# A nanobody on the surface of an M23 peptidase domain

The starting design is a 119-residue nanobody that rests all three CDR loops against the strands and neighbouring loops of its target, a peptidase M23 domain-containing protein from Pseudomonadota. Every structure and binding effect described here is computed, not measured.

Target sequence: MPAAVSAKGWRWPAQGQLIGRFVAGDPKRQGIDIAGNAGQPVLAAADGVVVYSGAGLVGYGELIIVKHSDEWLSAYAHNRRRLVGEGAQVKAGQQIAELGRTGTSRDMLHFEVRRNGKPVDPLQVLPPP

Starting nanobody: QVQLAETGGGLVQPGGARTLSCAASESLDNFLFMGWYRQAPGKPRELVAEILRTGKTTYGDSLKGRFTISRDNAANTVNLQMNNLAPEDTALYYCNANPIFRRGGGKYWGQGTQVTVSS

Predicted starting complex, target first:
Amino acid sequence: MPAAVSAKGWRWPAQGQLIGRFVAGDPKRQGIDIAGNAGQPVLAAADGVVVYSGAGLVGYGELIIVKHSDEWLSAYAHNRRRLVGEGAQVKAGQQIAELGRTGTSRDMLHFEVRRNGKPVDPLQVLPPP
Amino acid sequence: QVQLAETGGGLVQPGGARTLSCAASESLDNFLFMGWYRQAPGKPRELVAEILRTGKTTYGDSLKGRFTISRDNAANTVNLQMNNLAPEDTALYYCNANPIFRRGGGKYWGQGTQVTVSS
């Protein structure tokens, strides 16, 4: 089954119900939340290089950040297990983590996109659901 | 509130060398990556070199081999060694830093340092 890809080459990082949305200016709503099952694959949304792989940022749990270009970053939070380390090259659709609930109260993926360092609504770059 | 201060610019003769330095107001460990960009008059700003937390480097298409980026964690500096300079390297050179995710977000830019290669 082919995965949907946006015009910019982005794809959804996990399958599941959207349970939280981006709200501009709200520090608690800096991305989207996708409900899922523990151990479910978390996929890189676009090609890039891993620039962070750790658990050192409060509120994110086990976290991966991927740099896609000079302009774009994405972040993948609450994983139960990270599968890639800093410096790794990743391709869109490559599994980079297992979904979990680290740093949160339920199994979900928290997914952020930043443009020039500022959080933006990930729905603006992801393909239509 | 991160401040970036570029030094090392100035007038240089063709074939010469320069080292630019970018001093950050806080530990380099607070950034995902840092880099140098340049802008010549009438041209868009372009990437010169970038360095990740891991030390991995990337260079602009035509600059590899003449320019070397490095980081000095003890000094909180990211340095650009430029060799065999030519008039086309004349530009305002900017330091850029990309913070680990935190409140306030965004990228930080220095004010730039001018490098002028005179014929």
């Amino acid at each position: 089954m082919p995965a949907a890809v946006s015009a910019k080459g982005w794809r959804w990082p996990a399958q599941g119900q959207l349970i939280g949305r981006f709200v501009a200016g709200d520090p608690k709503r800096q991305g989207i939340d996708i409900a899922g099952n523990a151990g479910q694959p978390v996929l890189a949304a676009a090609d890039g290089v891993v620039v962070y792989s750790g658990a050192g940022l409060v509120g994110y749990g086990e976290l991966i950040i991927v740099k896609h270009s000079d302009e774009w970053l994405s972040a993948y939070a609450h994983n139960r297990r990270r599968l890639v380390g800093e410096g790794a090259q990743v391709k869109a659709g490559q599994q980079i983590a297992e979904l979990g609930r680290t740093g949160t109260s339920r199994d979900m993926l928290h997914f952020e996109v930043r443009r020039n360092g500022k959080p933006v609504d990930p729905l603006q770059v992801l393909p239509p659901p | 509130q991160v401040q970036l201060a570029e030094t090392g610019g100035g007038l240089v003769q063709p074939g010469g060398a320069r080292t630019l330095s970018c001093a950050a107001s806080e530990s380099l460990d607070n950034f995902l990556f840092m880099g140098w960009y340049r802008q010549a008059p009438g041209k868009p700003r372009e990437l010169v070199a970038e360095i990740l937390r891991t030390g991995k480097t990337t260079y602009g298409d035509s600059l590899k081999g003449r320019f070397t980026i490095s980081r000095d964690n003890a000094a909180n500096t990211v340095n650009l060694q430029m060799n065999n300079l030519a008039p086309e390297d004349t530009a305002l050179y900017y330091c850029n830093a990309n913070p680990i995710f935190r409140r306030g977000g965004g990228k930080y830019w220095g004010q730039g340092t001018q490098v002028t290669v005179s014929s």

Numbering runs sequentially along each chain, with no antibody scheme. In the binder's CDR1, Leu32 and Phe33 cover a largely hydrophobic patch around target Val51. In CDR2, Leu52 also meets Val51, Glu50 and Arg53 form salt bridges with target Lys67 and Glu86, and Thr54 rests on Glu86. In CDR3, Ile100 and Phe101 lie against target side chains including Leu57 and Ile65, while Lys107 hydrogen-bonds to the backbone of target Asp70.

Each variant is built on the running best and compared with it. Mutations always refer to the binder.

## The face around target Val51

Q: What does L32E + L52S do?

A: It is predicted to be strongly deleterious. The nanobody adopts a different pose: Glu32 only grazes target Asn116 and Gly117, and Ser52 has no steady partner. Both leucines had covered target Val51, so trading them for polar residues probably removes a hydrophobic anchor.

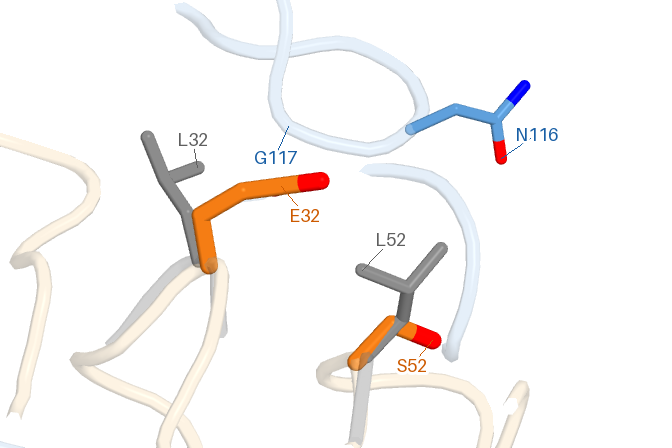
L32E + L52S near target Asn116 and Gly117, with the old binder laid onto the new pose; old side chains are gray, new ones orange and target residues blue. Throughout, dashed lines are the polar contacts of just the one model drawn; the text goes by what most predictions agree on, which may be fewer bonds.

Q: How does L32P + F33Y fare?

A: This variant is expected to be a much weaker binder. Tyr33 keeps the phenylalanine's contacts with target Val51, Lys67 and Leu73, but Pro32 reaches only Val51, giving up Tyr52 and Ile65. Proline's short, rigid ring is a plausible culprit, though the mutations are not tested separately.

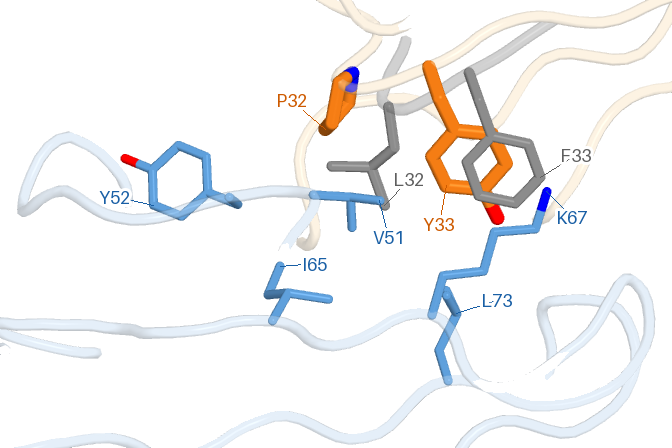
L32P + F33Y with target Val51, Tyr52, Ile65, Lys67 and Leu73.

Q: What about L52Q + F101L?

A: The pair is predicted to be neutral. Gln52 only brushes target Val51. Leu101 loses target Leu73, keeps Ile65, Ala75 and Arg114, and adds Leu57, Tyr60 and Leu63, while CDR3 gains backbone hydrogen bonds to target Arg114 and Gln30. Gains and losses may cancel, and the starting design stays.

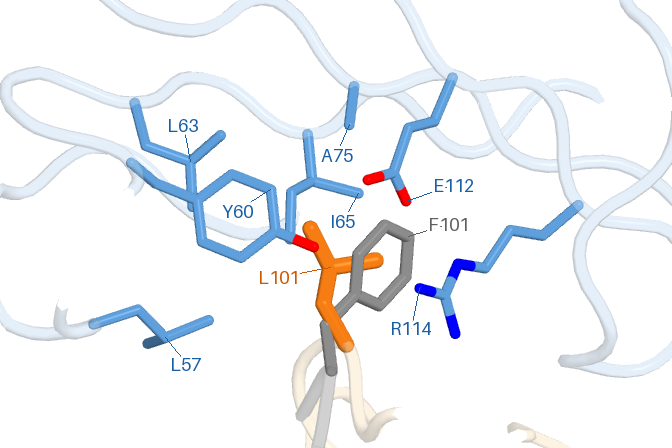
F101L among target Leu57, Tyr60, Leu63, Ile65, Ala75 and Arg114.

Q: What happens with E50I + R53F?

A: A far weaker binder is expected. No pose is modelled with confidence, so the new contacts cannot be read. The original residues formed salt bridges with target Lys67 and Glu86, which hydrophobic replacements cannot do, suggesting that at least one bridge helps position CDR2.

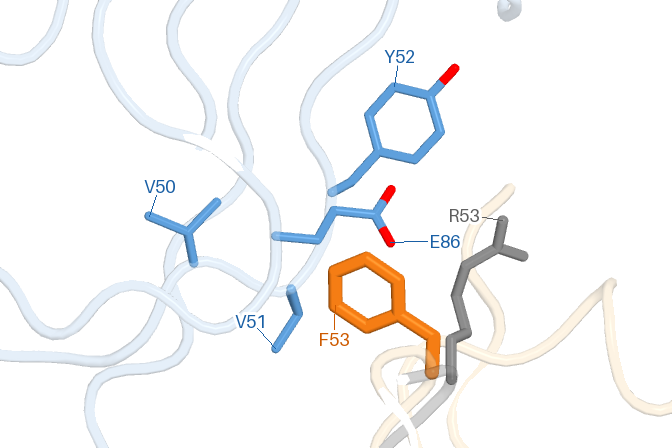
R53F near target Val51, Tyr52 and Glu86, with the variant laid onto the earlier design's pose.

## CDR3 and the target around it

Q: What is the effect of K107P?

A: It is predicted to be deleterious. Pro107 still rests on target Asn116 but loses lysine's hydrogen bond to the Asp70 backbone. Proline also restricts the binder's own backbone, and this variant cannot separate those two effects.

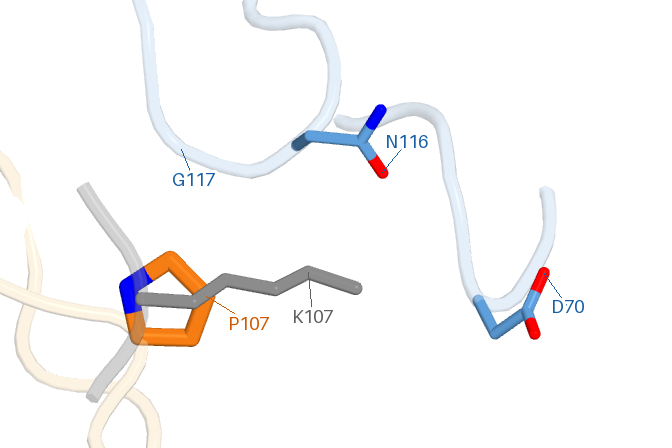
K107P beside target Asp70, Asn116 and Gly117.

Q: And F101L + K107D?

A: The predicted effect is neutral, so neither mutation is kept. Leu101 makes the same broad contacts as before, and the extra CDR3 hydrogen bonds return. Asp107 loses the bond to target Asp70 and scarcely reaches Asn116. Either Leu101 compensates, or that bond is dispensable and proline's trouble is its rigidity.

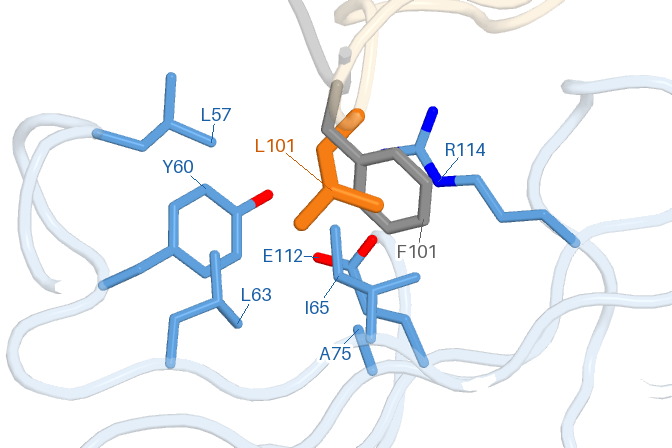
F101L with target Leu57, Tyr60, Ile65, Ala75 and Arg114.

Q: What does R103G do?

A: The mutation is predicted to be beneficial and joins the running best. Arg103 has no steady target contact, and Gly103 merely skims target Gln30, so contacts do not explain the gain. Glycine may let the loop turn more easily.

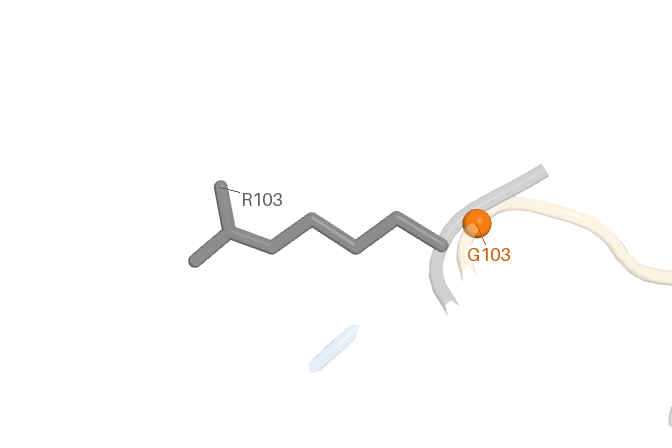
R103G, with no target residue close enough to be drawn.

## CDR2 beside target Lys67 and Glu86

Q: How does E50D + T54N compare?

A: It is expected to be a stronger binder, and both mutations are carried forward. The shorter Asp50 keeps the salt bridge with target Lys67. Where Thr54 simply leaned on target Glu86, Asn54 hydrogen-bonds to its backbone. Binder Phe33 loses touch with target Val51. The polar fit may be better overall, but neither mutation can take sole credit.

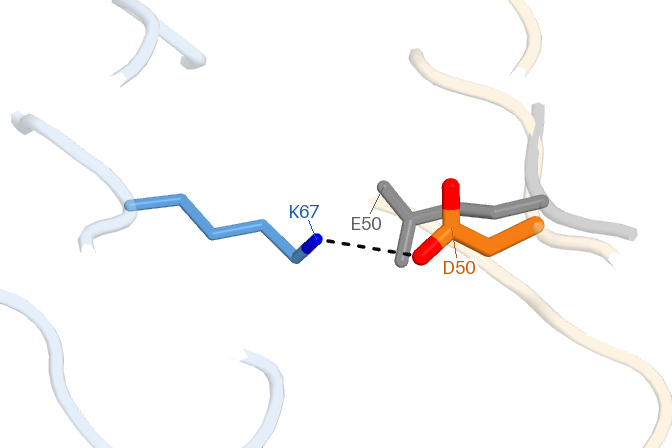
E50D beside target Lys67.

## The middle of CDR3

Q: What follows from G104L + G105F?

A: The prediction is deleterious. Both glycines only skim the target. Afterwards Leu104 grazes target Arg114 and Phe105 settles on Gln30 and Pro119, but binder Ile100 loses target Leu57, and Phe101 loses Ile65 and Ala75. The added bulk seems to pull the loop off its hydrophobic seat.

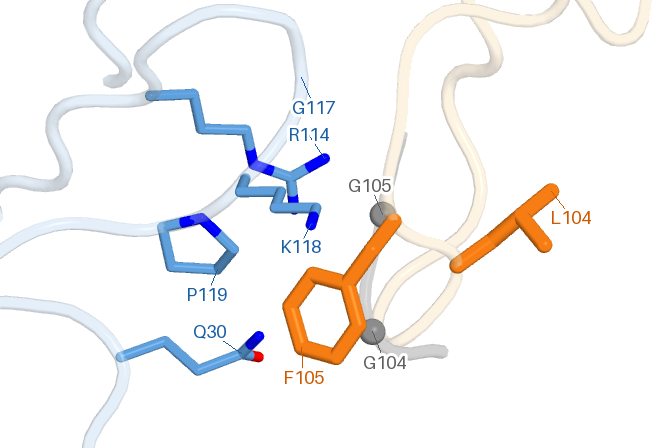
G104L + G105F with target Gln30, Arg114, Gly117, Lys118 and Pro119.

Q: What about N98M + I100F?

A: A weaker binder is expected. Unlike Asn98, which has no steady partner, Met98 reaches target Leu73, Asn116 and Gly117, and Phe100 keeps isoleucine's contacts with Tyr52 and Leu57. Elsewhere, however, binder Leu32 leaves target Tyr52, framework Tyr37 loses its hydrogen bond to target Asp70, and Arg53 loses its salt bridge. Those losses may outweigh the local gains.

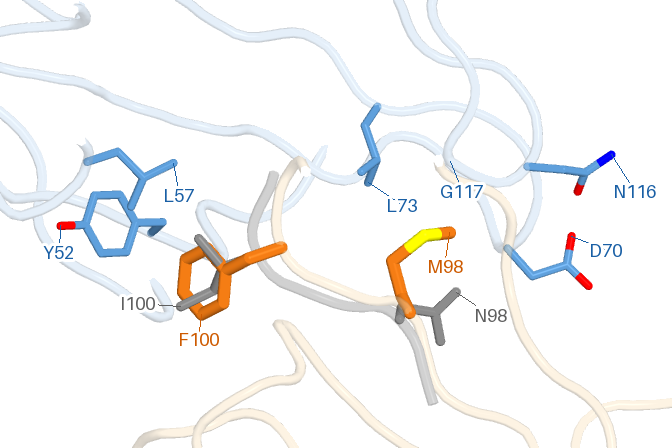
N98M + I100F with target Tyr52, Leu57, Leu73, Asn116 and Gly117.

## Target Lys67 and the bordering loops

Q: How does L32M + D50N fare?

A: It is predicted to be deleterious. Met32 keeps leucine's three partners, target Val51, Tyr52 and Ile65, and binder Phe33 regains Val51. Uncharged Asn50, however, forfeits the salt bridge with target Lys67. That is the likelier cause, although methionine may contribute.

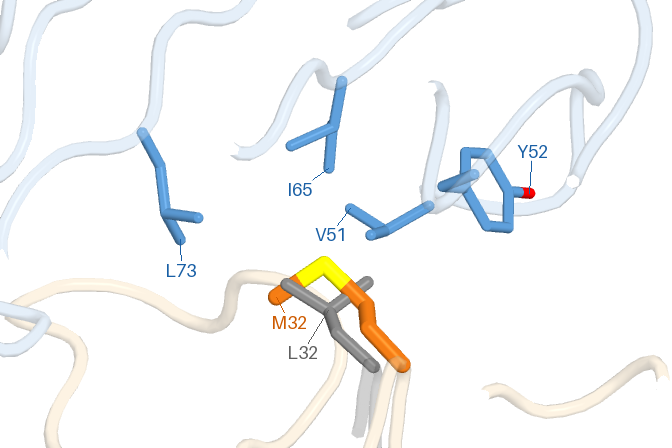
L32M against target Val51, Tyr52, Ile65 and Leu73.

Q: What does K107P do on the present running best?

A: Here it is predicted to be strongly deleterious. The hydrogen bond to target Asp70 goes again, along with binder Gly106's backbone bond to target Gly117 and Ile100's contact with target Tyr52. Since aspartate was tolerated here alongside F101L, the spreading losses suggest that proline distorts the loop.

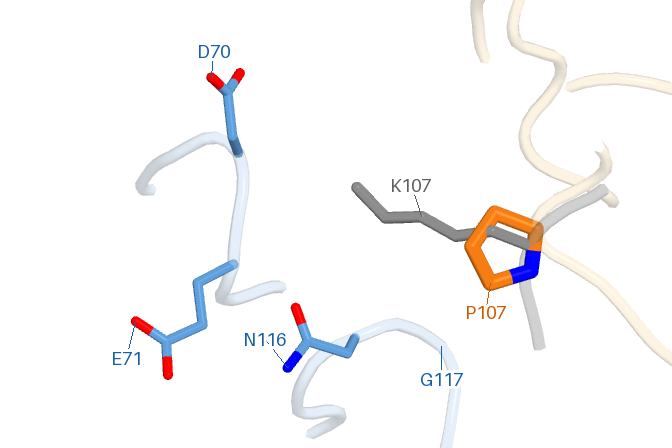
K107P near target Asp70, Glu71, Asn116 and Gly117.

Q: What comes of N54K + K56S?

A: The pair is predicted to be neutral and is not kept. Lys54 rests on target Glu86 without asparagine's backbone bond, and Ser56 gives up lysine's hydrogen bond and packing with target Gly87. Binder Phe33 and Leu52 gain contacts while Leu32 loses one. This edge of the interface appears forgiving.

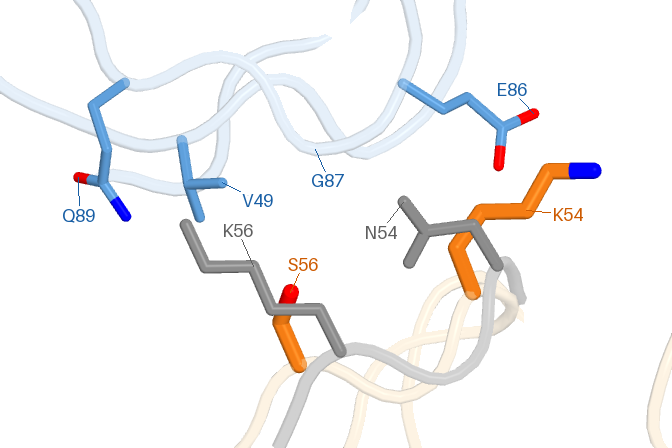
N54K + K56S with target Val49, Glu86, Gly87 and Gln89.

Q: What does N98M do alone?

A: Its predicted effect is neutral, so Asn98 stays. Met98 again meets target Leu73, Asn116 and Gly117, and binder Lys107 gains a backbone bond to Asn116, to no net benefit. The earlier setback therefore seems to involve I100F or the combination.

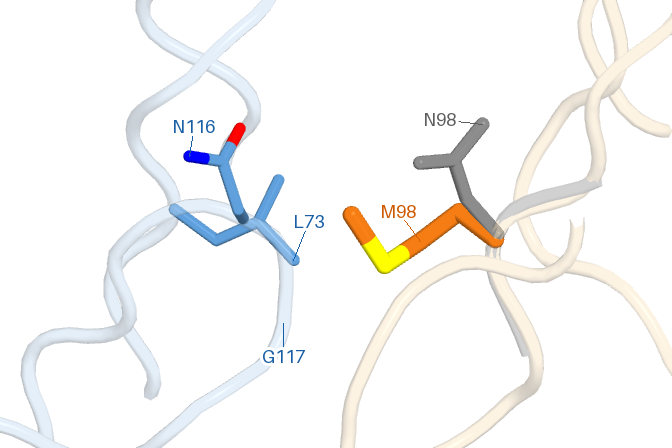
N98M beside target Leu73, Asn116 and Gly117.

Q: How about L52M + G106A?

A: This variant is expected to bind more weakly. Met52 preserves leucine's packing on target Val49 and Val51, but Ala106 loses glycine's backbone bond to target Gly117. Binder Asn54 also loses its bond to target Glu86, while Lys56 and Lys107 shift contacts. Position 106 may need glycine's flexibility, though either mutation could be responsible.

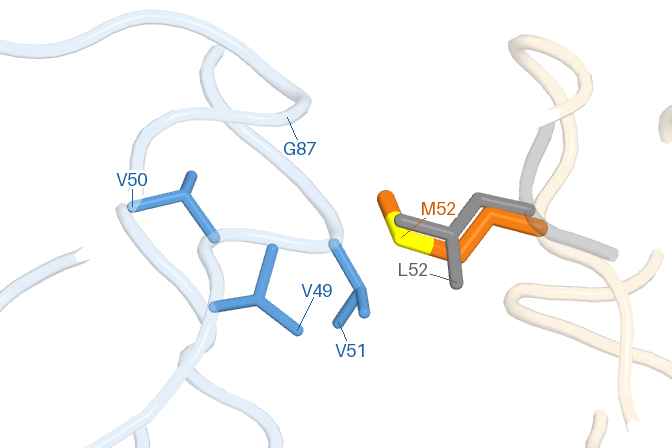
L52M with target Val49, Val50, Val51 and Gly87.

Q: And K56S by itself?

A: It is predicted to be neutral, and Lys56 remains. Ser56 lets go of target Gly87, and binder Asn54 loses its bond to the target Glu86 backbone. Neither hydrogen bond looks essential, perhaps because water readily replaces them.

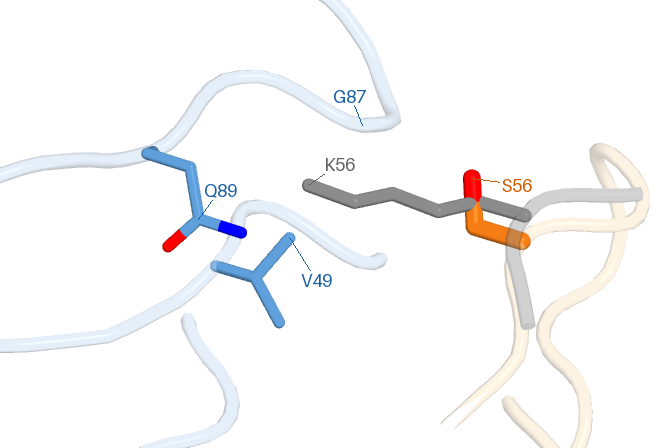
K56S near target Val49, Gly87 and Gln89.

## The hydrophobic patches

Q: What does F31M + I100F do?

A: It is predicted to be beneficial and becomes the running best. Position 31 has no steady target contact before or after. Phe100 keeps target Leu57 and trades Tyr52 for Tyr60, Ile65 and Arg114, taking over much of binder Phe101's site. Phe101 now bonds to Arg114 through its backbone, and binder Arg102 bonds to the target Gly59 backbone.

The aromatic ring seems to suit this patch, but it did not reach this position alongside N98M. I100F is never tested alone, so Met31 may matter indirectly.

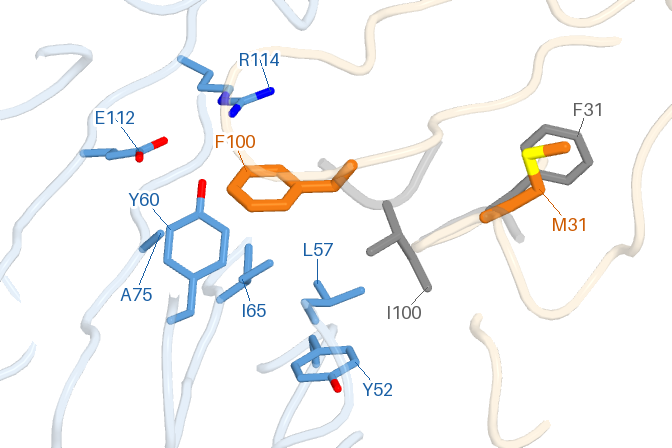
F31M + I100F with target Tyr52, Leu57, Tyr60, Ile65 and Arg114.

Q: What is the effect of L52E?

A: A much weaker binder is expected. Glu52 still touches target Val51 and even adds a salt bridge with Lys67, but binder Leu32 and Tyr37 lose packing on target Tyr52 and Asp70. Placing a charge against valine, near binder Asp50 and target Asp70, probably costs more than the bridge returns. Uncharged glutamine was tolerated here alongside F101L.

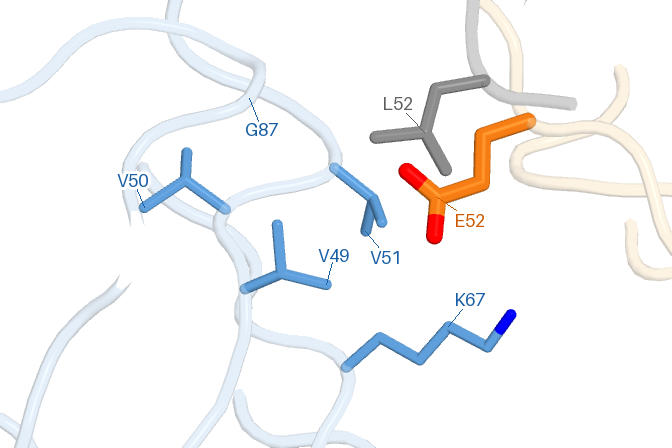
L52E with target Val49, Val51, Lys67 and Gly87.

## What this target wants

The best design overall carries F31M + E50D + T54N + I100F + R103G. It is predicted to be a much stronger binder than the start, and its interface is modelled with confidence.

Best design: QVQLAETGGGLVQPGGARTLSCAASESLDNMLFMGWYRQAPGKPRELVADILRNGKTTYGDSLKGRFTISRDNAANTVNLQMNNLAPEDTALYYCNANPFFRGGGGKYWGQGTQVTVSS

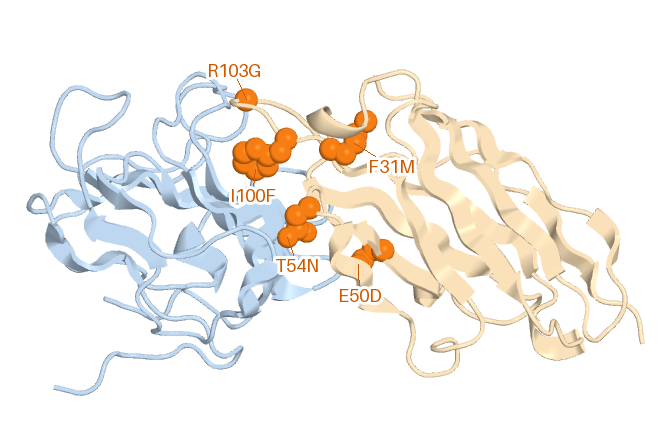
The whole final complex, with the target pale blue, the binder pale orange and side chains that differ from the start as orange spheres.

The predictions favor hydrophobic cover on two neighbouring patches. Binder Leu32, Phe33 and Leu52 serve the one around target Val51, Tyr52 and Leu73. A large nonpolar side chain at binder position 100 or 101 serves the one formed by target Leu57, Tyr60 and Ile65, with Phe100 filling that role in the best design.

They also favor an acid at binder position 50, facing target Lys67, and keeping Arg53 opposite target Glu86, although neither is tested alone. Positions 54, 56 and 98 look more permissive. CDR3 does best with glycines at 103 through 106 and backbone hydrogen bonds to target Arg114.

The predictions argue against proline at 107 and a negative charge at 52. On the evidence of paired mutations, they also disfavor glutamate or proline at 32 and bulk at 104 and 105. An added contact appears worthwhile only when the rest of the interface stays well seated.